Scientist: The target is a bacterial alanine racemase, with this sequence: MPRCPSPSHAIIDLSAIAANLAVVRKRAGDRKVLFAVKADAYGHGAVEVSRYVEKHRYADWLAVATVAEGQELVEAGITLPILKLSPADPWDMDAAITSGIRLTVVDFDTLEAVSKAAVRLGITAKIHIAVDSGMGRIGLRPECLAELTAAADRAKGVEVEGVFTHLPISDVPEGAEFTRREIDTFMTAVSLIETHRGPFPLVHLANSGAILGHDLGKTSMVRAGIVGYGYDPNPHADRADLHPALSWISHVTFVKTVSVGDTIGYGRTWTASETTKIATVPVGYADGLSRGLSNKGHVLIRGSVHPIVGRICMDQFMVDLGPDSNVTVGDEVVLIGTQEDETLTADDMAELLGTISYEITCAISKRVDRYWVGQ

The starting minibinder is: SPEEEYQRLKREVRRLQRLVREAKEEGSPLEERYTEMLQRALRERRDARFRYMRDYQRRNGGDDDDDN

Here is the predicted structure of the unmutated complex.
Amino acid sequence: MPRCPSPSHAIIDLSAIAANLAVVRKRAGDRKVLFAVKADAYGHGAVEVSRYVEKHRYADWLAVATVAEGQELVEAGITLPILKLSPADPWDMDAAITSGIRLTVVDFDTLEAVSKAAVRLGITAKIHIAVDSGMGRIGLRPECLAELTAAADRAKGVEVEGVFTHLPISDVPEGAEFTRREIDTFMTAVSLIETHRGPFPLVHLANSGAILGHDLGKTSMVRAGIVGYGYDPNPHADRADLHPALSWISHVTFVKTVSVGDTIGYGRTWTASETTKIATVPVGYADGLSRGLSNKGHVLIRGSVHPIVGRICMDQFMVDLGPDSNVTVGDEVVLIGTQEDETLTADDMAELLGTISYEITCAISKRVDRYWVGQ
Amino acid sequence: SPEEEYQRLKREVRRLQRLVREAKEEGSPLEERYTEMLQRALRERRDARFRYMRDYQRRNGGDDDDDN
């Protein structure tokens, strides 16, 4: 059955993703590039993004956060290797193993569970061992890595494909010393183990911040996340020519003139100080536009910036056009993106909210249709 | 005013965008310098836009401390 277009849409420029991954590839040197497509490719559409990246070989690996995310890619015909970054979980472990999704082993209990499942299924499970060298999230400490690796090498049905850690503060200059020590600690542990067992096929530690700003040593893979979508994880840095890939576009549905003293929206939190024109836009917090932008945010219409006025509703918000505006119903409204020579980014929106660009794009709900361009 | 400063920087960005485009088309050695100037102007325009919108919200009750 044909569907009506949504009141707003996101445009994903695949050529921007290509340019961003070219920056990553250059920084990676001879290392493999893993591209994170978890959370529906940070809101950009995991299937379409992954197909494009695979077709053009812009990355060598993909990463997901859940087995279901990985299965979606496999069912869509993706053949690149897929790593589930979060710990292997008995609830969906069989599905991961039968789908060829690589599992993250974080301790002896996860190793045992993966080994038992792989033996029961008659399928070798490829694993990456996660080490906690400072993130505090998953994995045993580096001093435990030798024993865990030895156990994994003996485990039936298991193939140790890689070893990795994650860096909590690679993105800012004041974290540089901690990050360097963390890299040294991890690489020292890995190197010692390799003298006894031989090389790991894959050793990886770099996230977007480390790709842009750190010496990656003898690692063999990098993990591009936000950088591939066009943002430096440090929004104040100017370290690379990155191109934000996602635009968020709507239109004006209603225009009215209000008089001095008239109020807008729930709670009457905005009052007109002069006669002005008000536009209504069919985007609300159910679409992923944070209610926290009420009386704070702004949009582009006809190349000019316009403030959001009043509380953002579930499905709509209002903007002040000014008294002399020529804006009419149907005019384009840009929430994220470029209009004429002005640009609004997810970093801009994030700054107003005290959050990060990742949350902004991830929050755009499935009710907002995605369109992929720039192939 | 904040609005006037924003509009001035918007015009400056337009000027620098033209200079970068022309330098690229001519193969000028100034392309890199104009690109650096443009990147600075874009950041300055962004900051001016935020100040303009914050000033707007202050004038229209956004930061009114009479909210009991």
């Amino acid at each position: 059955m044909p569907r009506c277009p949504s009141p707003s849409h996101a445009i994903i420029d695949l050529s921007a993703i290509a340019a961003n991954l070219a920056v990553v590839r250059k920084r990676a040197g001879d290392r493999k590039v893993l591209f994170a497509v978890k959370a529906d490719a940070y809101g950009h559409g995991a299937v379409e993004v992954s197909r494009y990246v695979e077709k053009h070989r812009y990355a060598d690996w993909l990463a997901v956060a859940t087995v279901a995310e990985g299965q979606e890619l496999v069912e869509a015909g993706i053949t690149l290797p897929i790593l589930k970054l979060s710990p292997a979980d008995p609830w969906d472990m069989d599905a991961a193993i039968t789908s060829g999704i690589r599992l993250t082993v974080v301790d002896f209990d996860t190793l045992e569970a993966v080994s038992k499942a792989a033996v029961r299924l008659g399928i070798t499970a490829k694993i990456h061992i996660a080490v906690d060298s400072g993130m505090g999230r998953i994995g045993l400490r580096p001093e435990c890595l030798a024993e865990l690796t030895a156990a994994a090498d003996r485990a039936k049905g298991v193939e140790v494909e890689g070893v990795f850690t994650h860096l909590p503060i690679s993105d800012v200059p004041e974290g540089a010393e901690f990050t360097r020590r963390e890299i040294d600690t991890f690489m020292t542990a890995v190197s010692l183990i390799e003298t006894h067992r031989g090389p790991f096929p894959l050793v990886h530690l770099a996230n977007s911040g480390a790709i842009l700003g750190h010496d990656l040593g003898k690692t063999s893979m990098v993990r591009a996340g936000i950088v591939g979508y066009g943002y430096d994880p440090n929004p104040h840095a100017d370290r690379a020519d990155l191109h934000p890939a996602l635009s968020w576009i709507s239109h004006v549905t209603f225009v009215k003139t209000v008089s001095v003293g008239d109020t807008i929206g729930y709670g009457r939190t905005w009052t007109a100080s002069e006669t002005t024109k008000i536009a209504t836009v069919p985007v609300g917090y159910a679409d992923g536009l944070s209610r926290g932008l009420s009386n704070k945010g702004h949009v582009l219409i006809r190349g000019s910036v316009h403030p959001i006025v009043g509380r953002i509703c579930m499905d709509q918000f209002m903007v002040d056009l000014g008294p002399d505006s020529n804006v009419t119903v149907g005019d384009e409204v840009v929430l994220i993106g470029t209009q004429e020579d002005e640009t609004l980014t997810a970093d801009d929106m994030a700054e107003l909210l005290g959050t990060i660009s990742y949350e902004i794009t991830c929050a755009i709900s499935k009710r907002v249709d995605r369109y992929w361009v720039g192939q | 005013s904040p609005e006037e400063e924003y509009q001035r920087l918007k015009r400056e960005v337009r000027r620098l965008q033209r200079l970068v485009r022309e330098a690229k088309e001519e193969g000028s050695p100034l392309e890199e310098r104009y690109t650096e100037m443009l990147q600075r102007a874009l950041r300055e325009r962004r900051d001016a836009r935020f100040r303009y919108m914050r000033d707007y919200q202050r004038r229209n009750g956004g930061d009114d401390d009479d909210d009991n």

Colleague: All the structures and effects on binding here are a model's predictions, not measurements.

Scientist: Is the binder predicted to bind better with R45N/R49H?

Colleague: No, far worse. In the incumbent, both arginines on the binder's second helix form salt bridges with the target's Glu342. Arg49 also pairs with Asp348, hydrogen-bonds to His298 and the Thr343 backbone, and rests against Val305 and Leu344. The shorter, largely neutral replacements probably cannot sustain that network, and no reliable pose emerges.

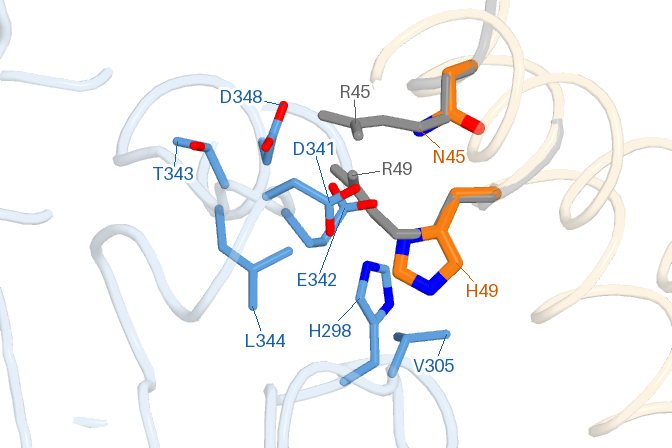
R45N/R49H overlaid on the incumbent's pose near the target's His298, Glu342 and Asp348, with old side chains gray, new ones orange and target residues blue. Only one of the repeated predictions is pictured each time, with dashes for its possible hydrogen bonds; the text goes by what most predictions agree on, which may be fewer bonds.

Scientist: What's the predicted effect of K10I/R43F?

Colleague: Negative, strongly so. Lys10, on the binder's first helix, hydrogen-bonds to the backbone of the target's Gly303, while Arg43, on the second, pairs with Asp238. Hydrophobic side chains can do neither, which may be why the complex becomes uncertain.

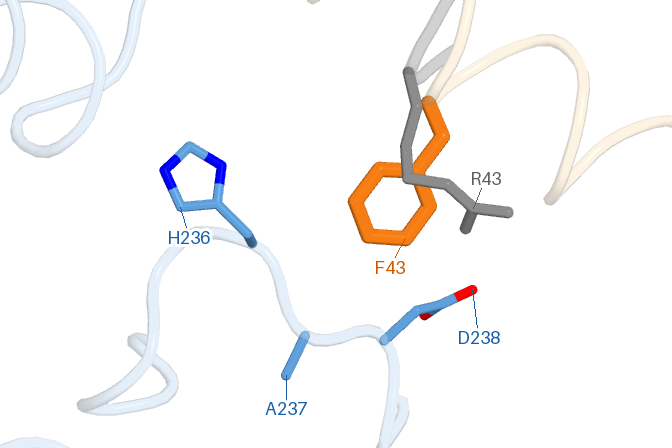
R43F beside the target's His236, Ala237 and Asp238.

Scientist: Does R45E/Y56F gain or lose predicted affinity?

Colleague: It loses a great deal, with no dependable placement on the target. Glu45 would bring negative charge to the target's acidic Asp341 and Glu342. Phe56 keeps a ring that could lie against Pro307 and Val309, but lacks the hydroxyl for hydrogen bonding to Trp270 and Asp320. Either could be responsible.

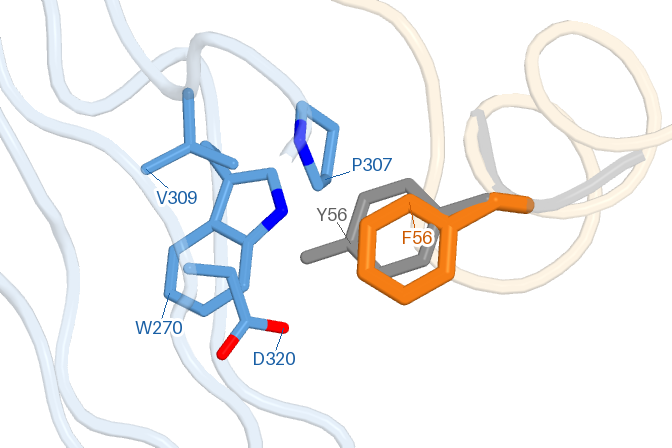
Y56F overlaid on the incumbent's pose among the target's Trp270, Pro307, Val309 and Asp320.

Scientist: Is R46K/Y52E a predicted upgrade over the incumbent?

Colleague: No, a steep downgrade, without a trustworthy pose. The binder's Arg46 bridges Asp348 and Glu351 on a target helix. Lysine keeps the charge but lacks arginine's broad hydrogen-bonding head. Glu52, meanwhile, puts a charge where tyrosine lay against the target's nonpolar Val305, so I can't blame the lysine alone.

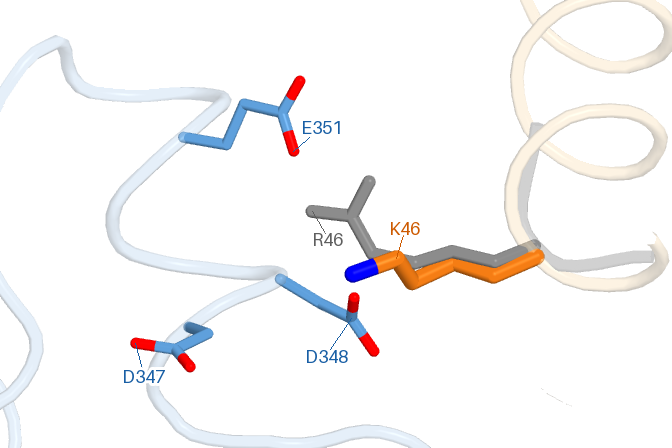
R46K near the target's Asp347, Asp348 and Glu351.

Scientist: Is R14V/R43S expected to improve on the incumbent?

Colleague: No, it's a long step backward. The binder's Arg14 and Arg43 form salt bridges with Asp341 and Asp238, respectively, both in target loops. Valine and serine offer neither the reach nor the charge, a plausible reason the model cannot settle on a pose.

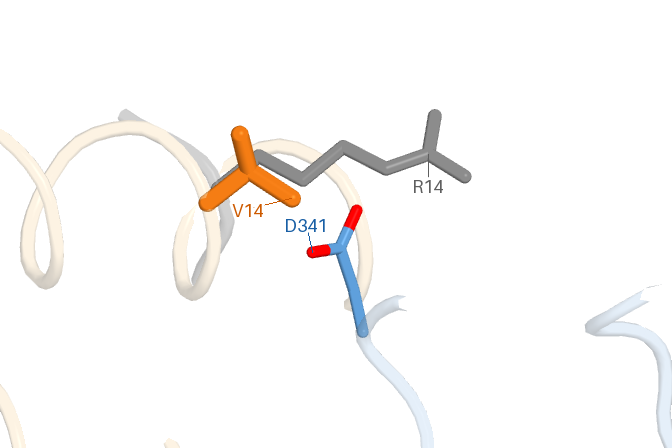
R14V beside the target's Asp341.

Scientist: How would predicted binding shift with Y6G/R46I?

Colleague: It would likely weaken sharply, and the binder's position becomes unclear. Tyr6, on its first helix, touches the target's Val305 and hydrogen-bonds to Glu342. Glycine removes that side chain and may loosen the helix, while Ile46 has no charge to offer Asp348 and Glu351.

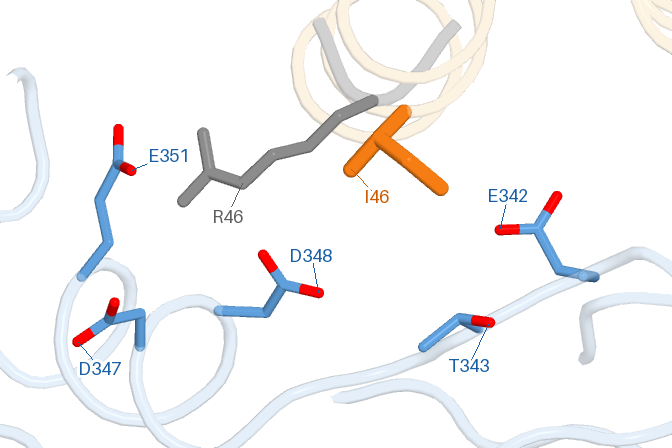
R46I overlaid on the incumbent's pose near the target's Asp347, Asp348 and Glu351.

Scientist: Does the modelled binder hold on better with R49M/Q57E?

Colleague: No, much worse, with no convincing complex. Met49 might still cover the target's Val305 and Leu344, but cannot pair with Glu342 or Asp348. The binder's Gln57 hydrogen-bonds to the backbone of the target's Asn295 and Ile308. Glutamate has a similar shape but cannot donate such bonds, which may compound the loss.

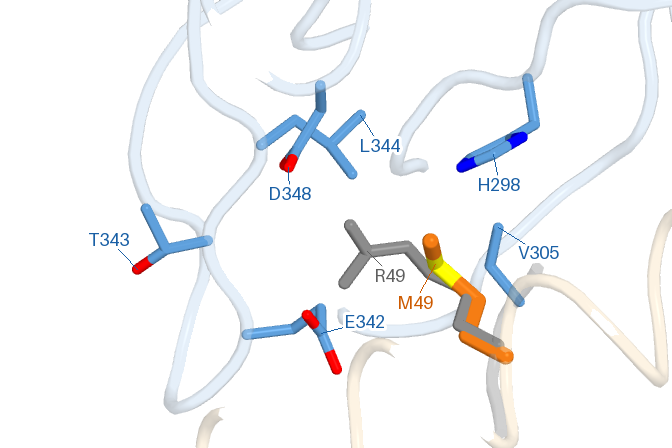
R49M overlaid on the incumbent's pose among the target's Val305, Glu342, Leu344 and Asp348.

Scientist: What's the computed effect of R46E/M53I?

Colleague: Heavily negative, leaving the pose unresolved. Glu46 would presumably repel the target's Asp348 and Glu351. The binder's flexible Met53 fits against His298, Val305 and Pro307, and branched isoleucine may sit less easily there, though its share of the loss is unknown.

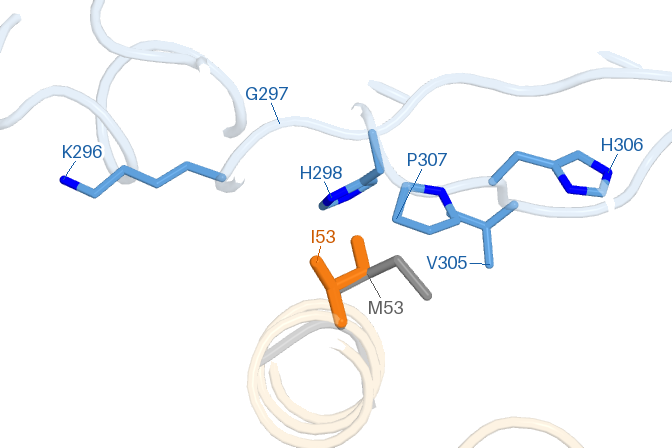
M53I overlaid on the incumbent's pose by the target's His298, Val305 and Pro307.

Scientist: Is R45K/Q57Y predicted to gain or lose affinity?

Colleague: It gains, and becomes the incumbent. Tyr57 keeps glutamine's contact with the target's Asn295 and spreads across Lys296, Pro307 and Ile308, hydrogen-bonding to the Gly297 and Ile308 backbone. A ring with a polar tip seems well matched to that patch.

Lys45 loses some packing on Glu342 but forms salt bridges with both it and Asp341. The binder's Lys10 now pairs with both acids too, so the credit can't be assigned to one replacement.

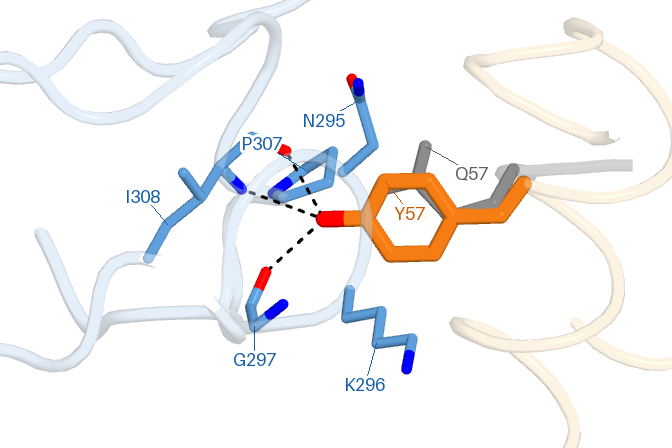
Q57Y among the target's Asn295, Lys296, Gly297, Pro307 and Ile308.

Scientist: Is Y52K/Y57M an upgrade in the predictions?

Colleague: No, a severe downgrade. Met57 touches only the target's Asn295, giving up tyrosine's broader packing and backbone hydrogen bonds. Lys52 merely grazes Val305, where a ring used to rest. The binder's Tyr6 also loses its packing and Lys10 its bond to Gly303, suggesting that the disturbance reaches the first helix.

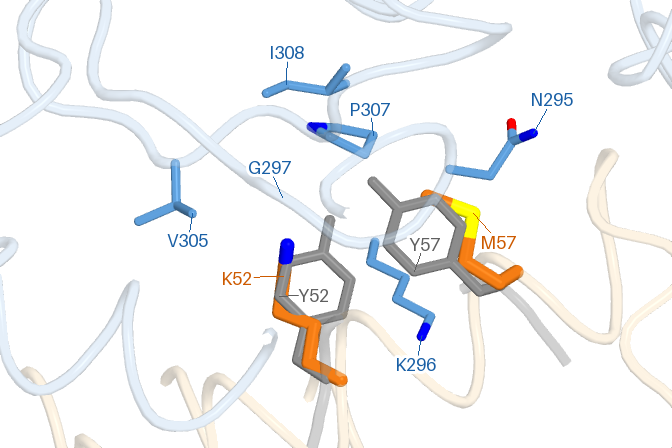
Y52K/Y57M near the target's Asn295, Val305, Pro307 and Ile308.

Scientist: Would Y56I/N68E be a predicted improvement?

Colleague: No, a major setback, with no clear docking position. Ile56 lacks both the ring that covers the target's Pro307 and Val309 and the hydroxyl that reaches Trp270 and Asp320. Asn68, at the binder's tail end, has no lasting target contact, so position 56 is the likelier cause.

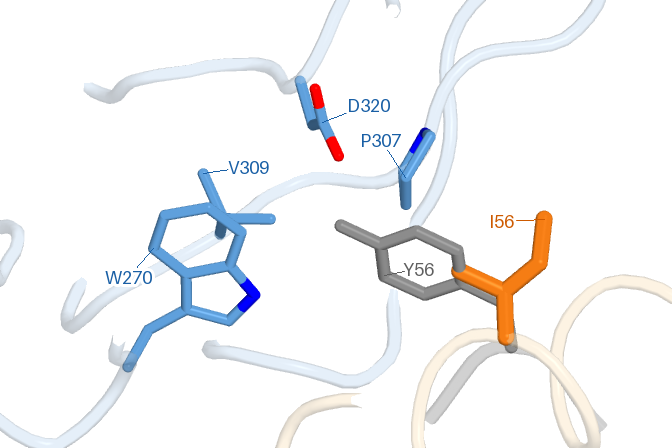
Y56I among the target's Trp270, Pro307, Val309 and Asp320.

Scientist: How would the computed binding change with F50L/Y57W?

Colleague: It would probably weaken. Trp57 covers the same target patch as tyrosine and extends to Val309, but loses the backbone hydrogen bonds. The binder's Phe50 sits against the target's Asp348 and Leu352, whereas the smaller leucine only brushes Glu351 and Leu352. The binder's Arg49 also loses its bond to His298 and contact with Leu344. Extra bulk at 57 apparently doesn't cover these losses.

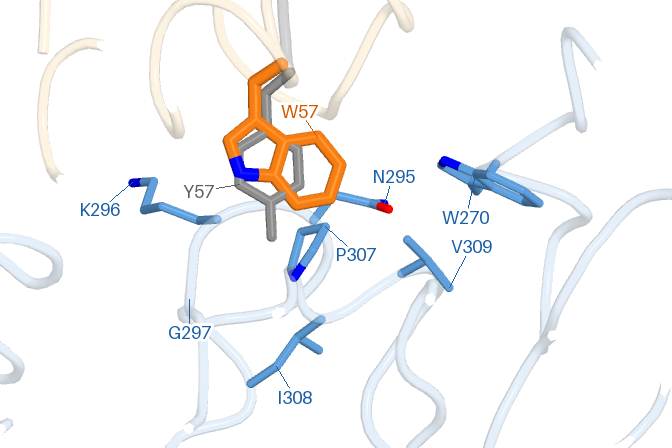
Y57W beside the target's Asn295, Gly297, Pro307, Ile308 and Val309.

Scientist: Is binding predicted to be better with K10R/K45R?

Colleague: Yes, better, and both carry forward. The restored Arg45 keeps the salt bridges to the target's Asp341 and Glu342 and packs against Glu342 again, as the binder's Arg49 now does too. Arg10 retains the Gly303 hydrogen bond and Asp341 salt bridge, but gives up lysine's pairing with Glu342. Arginine's flat head may fit this acidic patch better, though the contacts are mixed and don't show which replacement helps.

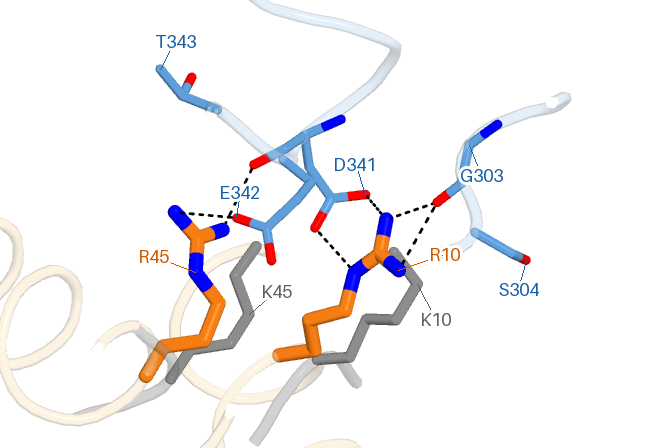
K10R/K45R near the target's Gly303, Asp341 and Glu342.

Scientist: And the predicted effect of R45Y/D66E?

Colleague: Negative, by a wide margin, and the pose is in doubt. Tyr45 cannot form salt bridges with the target's Asp341 and Glu342. D66E is a mild change in the binder's tail, where there is no steady contact, so I suspect the lost charge at 45.

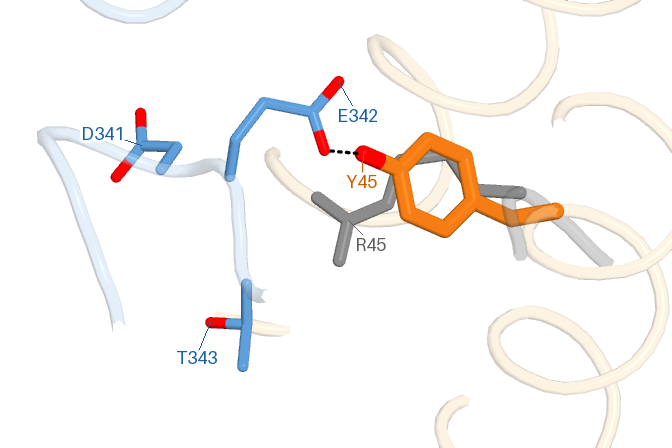
R45Y beside the target's Asp341, Glu342 and Thr343.

Scientist: Does G62I/D65E gain or lose modelled affinity?

Colleague: It gains, making this design the incumbent. Both positions are in the loop after the binder's second helix, and neither previously had a stable target contact. Ile62 now leans on the target's Asn295, while Glu65 stays free. That added packing is a plausible explanation, although isoleucine isn't tried alone.

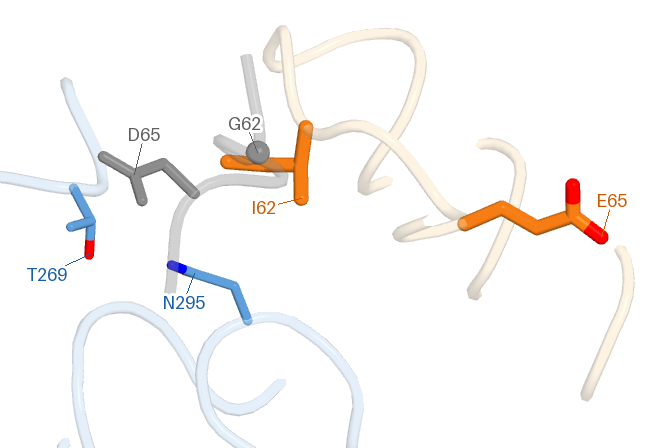
G62I/D65E with the target's Thr269 and Asn295.

Scientist: Is Q39H/R40Q an expected upgrade?

Colleague: No, it's a sideways move, so the incumbent stays. These positions on the binder's second helix make no persistent target contact before or after, which probably explains why even losing an arginine matters little here.

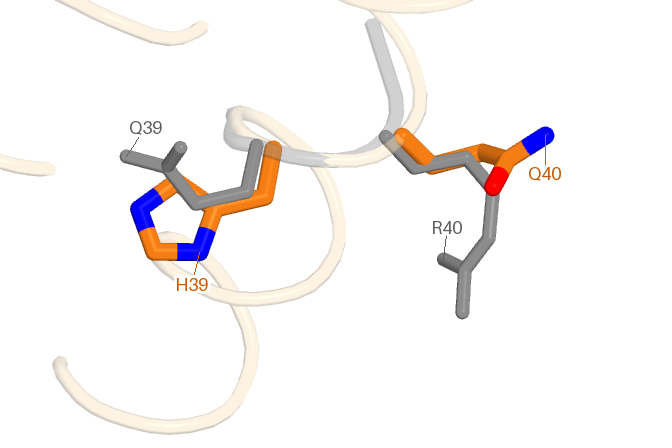
Q39H/R40Q, with no target residue close enough to be drawn.

Scientist: Which design is best overall?

Colleague: The one carrying K10R/Q57Y/G62I/D65E relative to the start. Its predicted binding is far better, and its interface is modelled with confidence. Its sequence is: SPEEEYQRLRREVRRLQRLVREAKEEGSPLEERYTEMLQRALRERRDARFRYMRDYYRRNGIDDEDDN

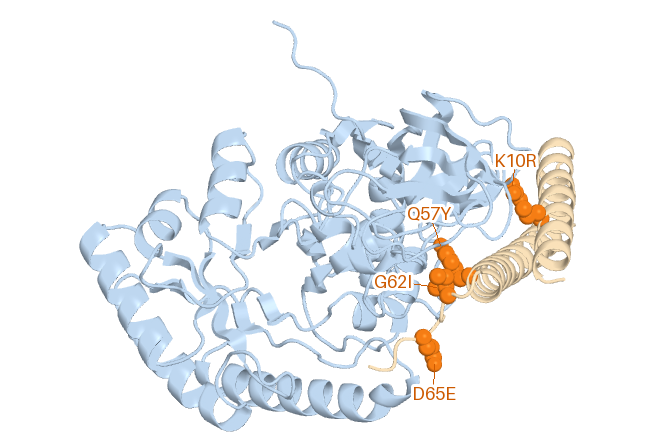
The final complex, with the target pale blue, the binder pale orange and side chains that differ from the start as orange spheres.

Scientist: So what does this target want from a binder?

Colleague: The predictions favor long, positive side chains facing its acids. The binder's Arg10, Arg14 and Arg45 gather around the target's Asp341 and Glu342, Arg43 meets Asp238, Arg46 meets Asp348 and Glu351, and Arg49 links Glu342 with Asp348. Lysine is workable at 10 and 45, though the design with arginine at both fares better.

Beside those charges, they favor the binder's Tyr6, Phe50 and Met53 covering the target surface around His298, Val305, Pro307 and Leu352. At binder positions 56 and 57, tyrosine supplies both packing and hydrogen bonds, with Tyr56 reaching the target's Trp270 and Asp320, and Tyr57 the backbone around Gly297 and Ile308. Ile62 may add useful contact with Asn295.

They argue against neutral or acidic replacements at the interface arginines, a charge at binder position 52, and giving up the tyrosine hydroxyls at 56 and 57. Since every design changes a pair of residues, each single-position preference remains an inference.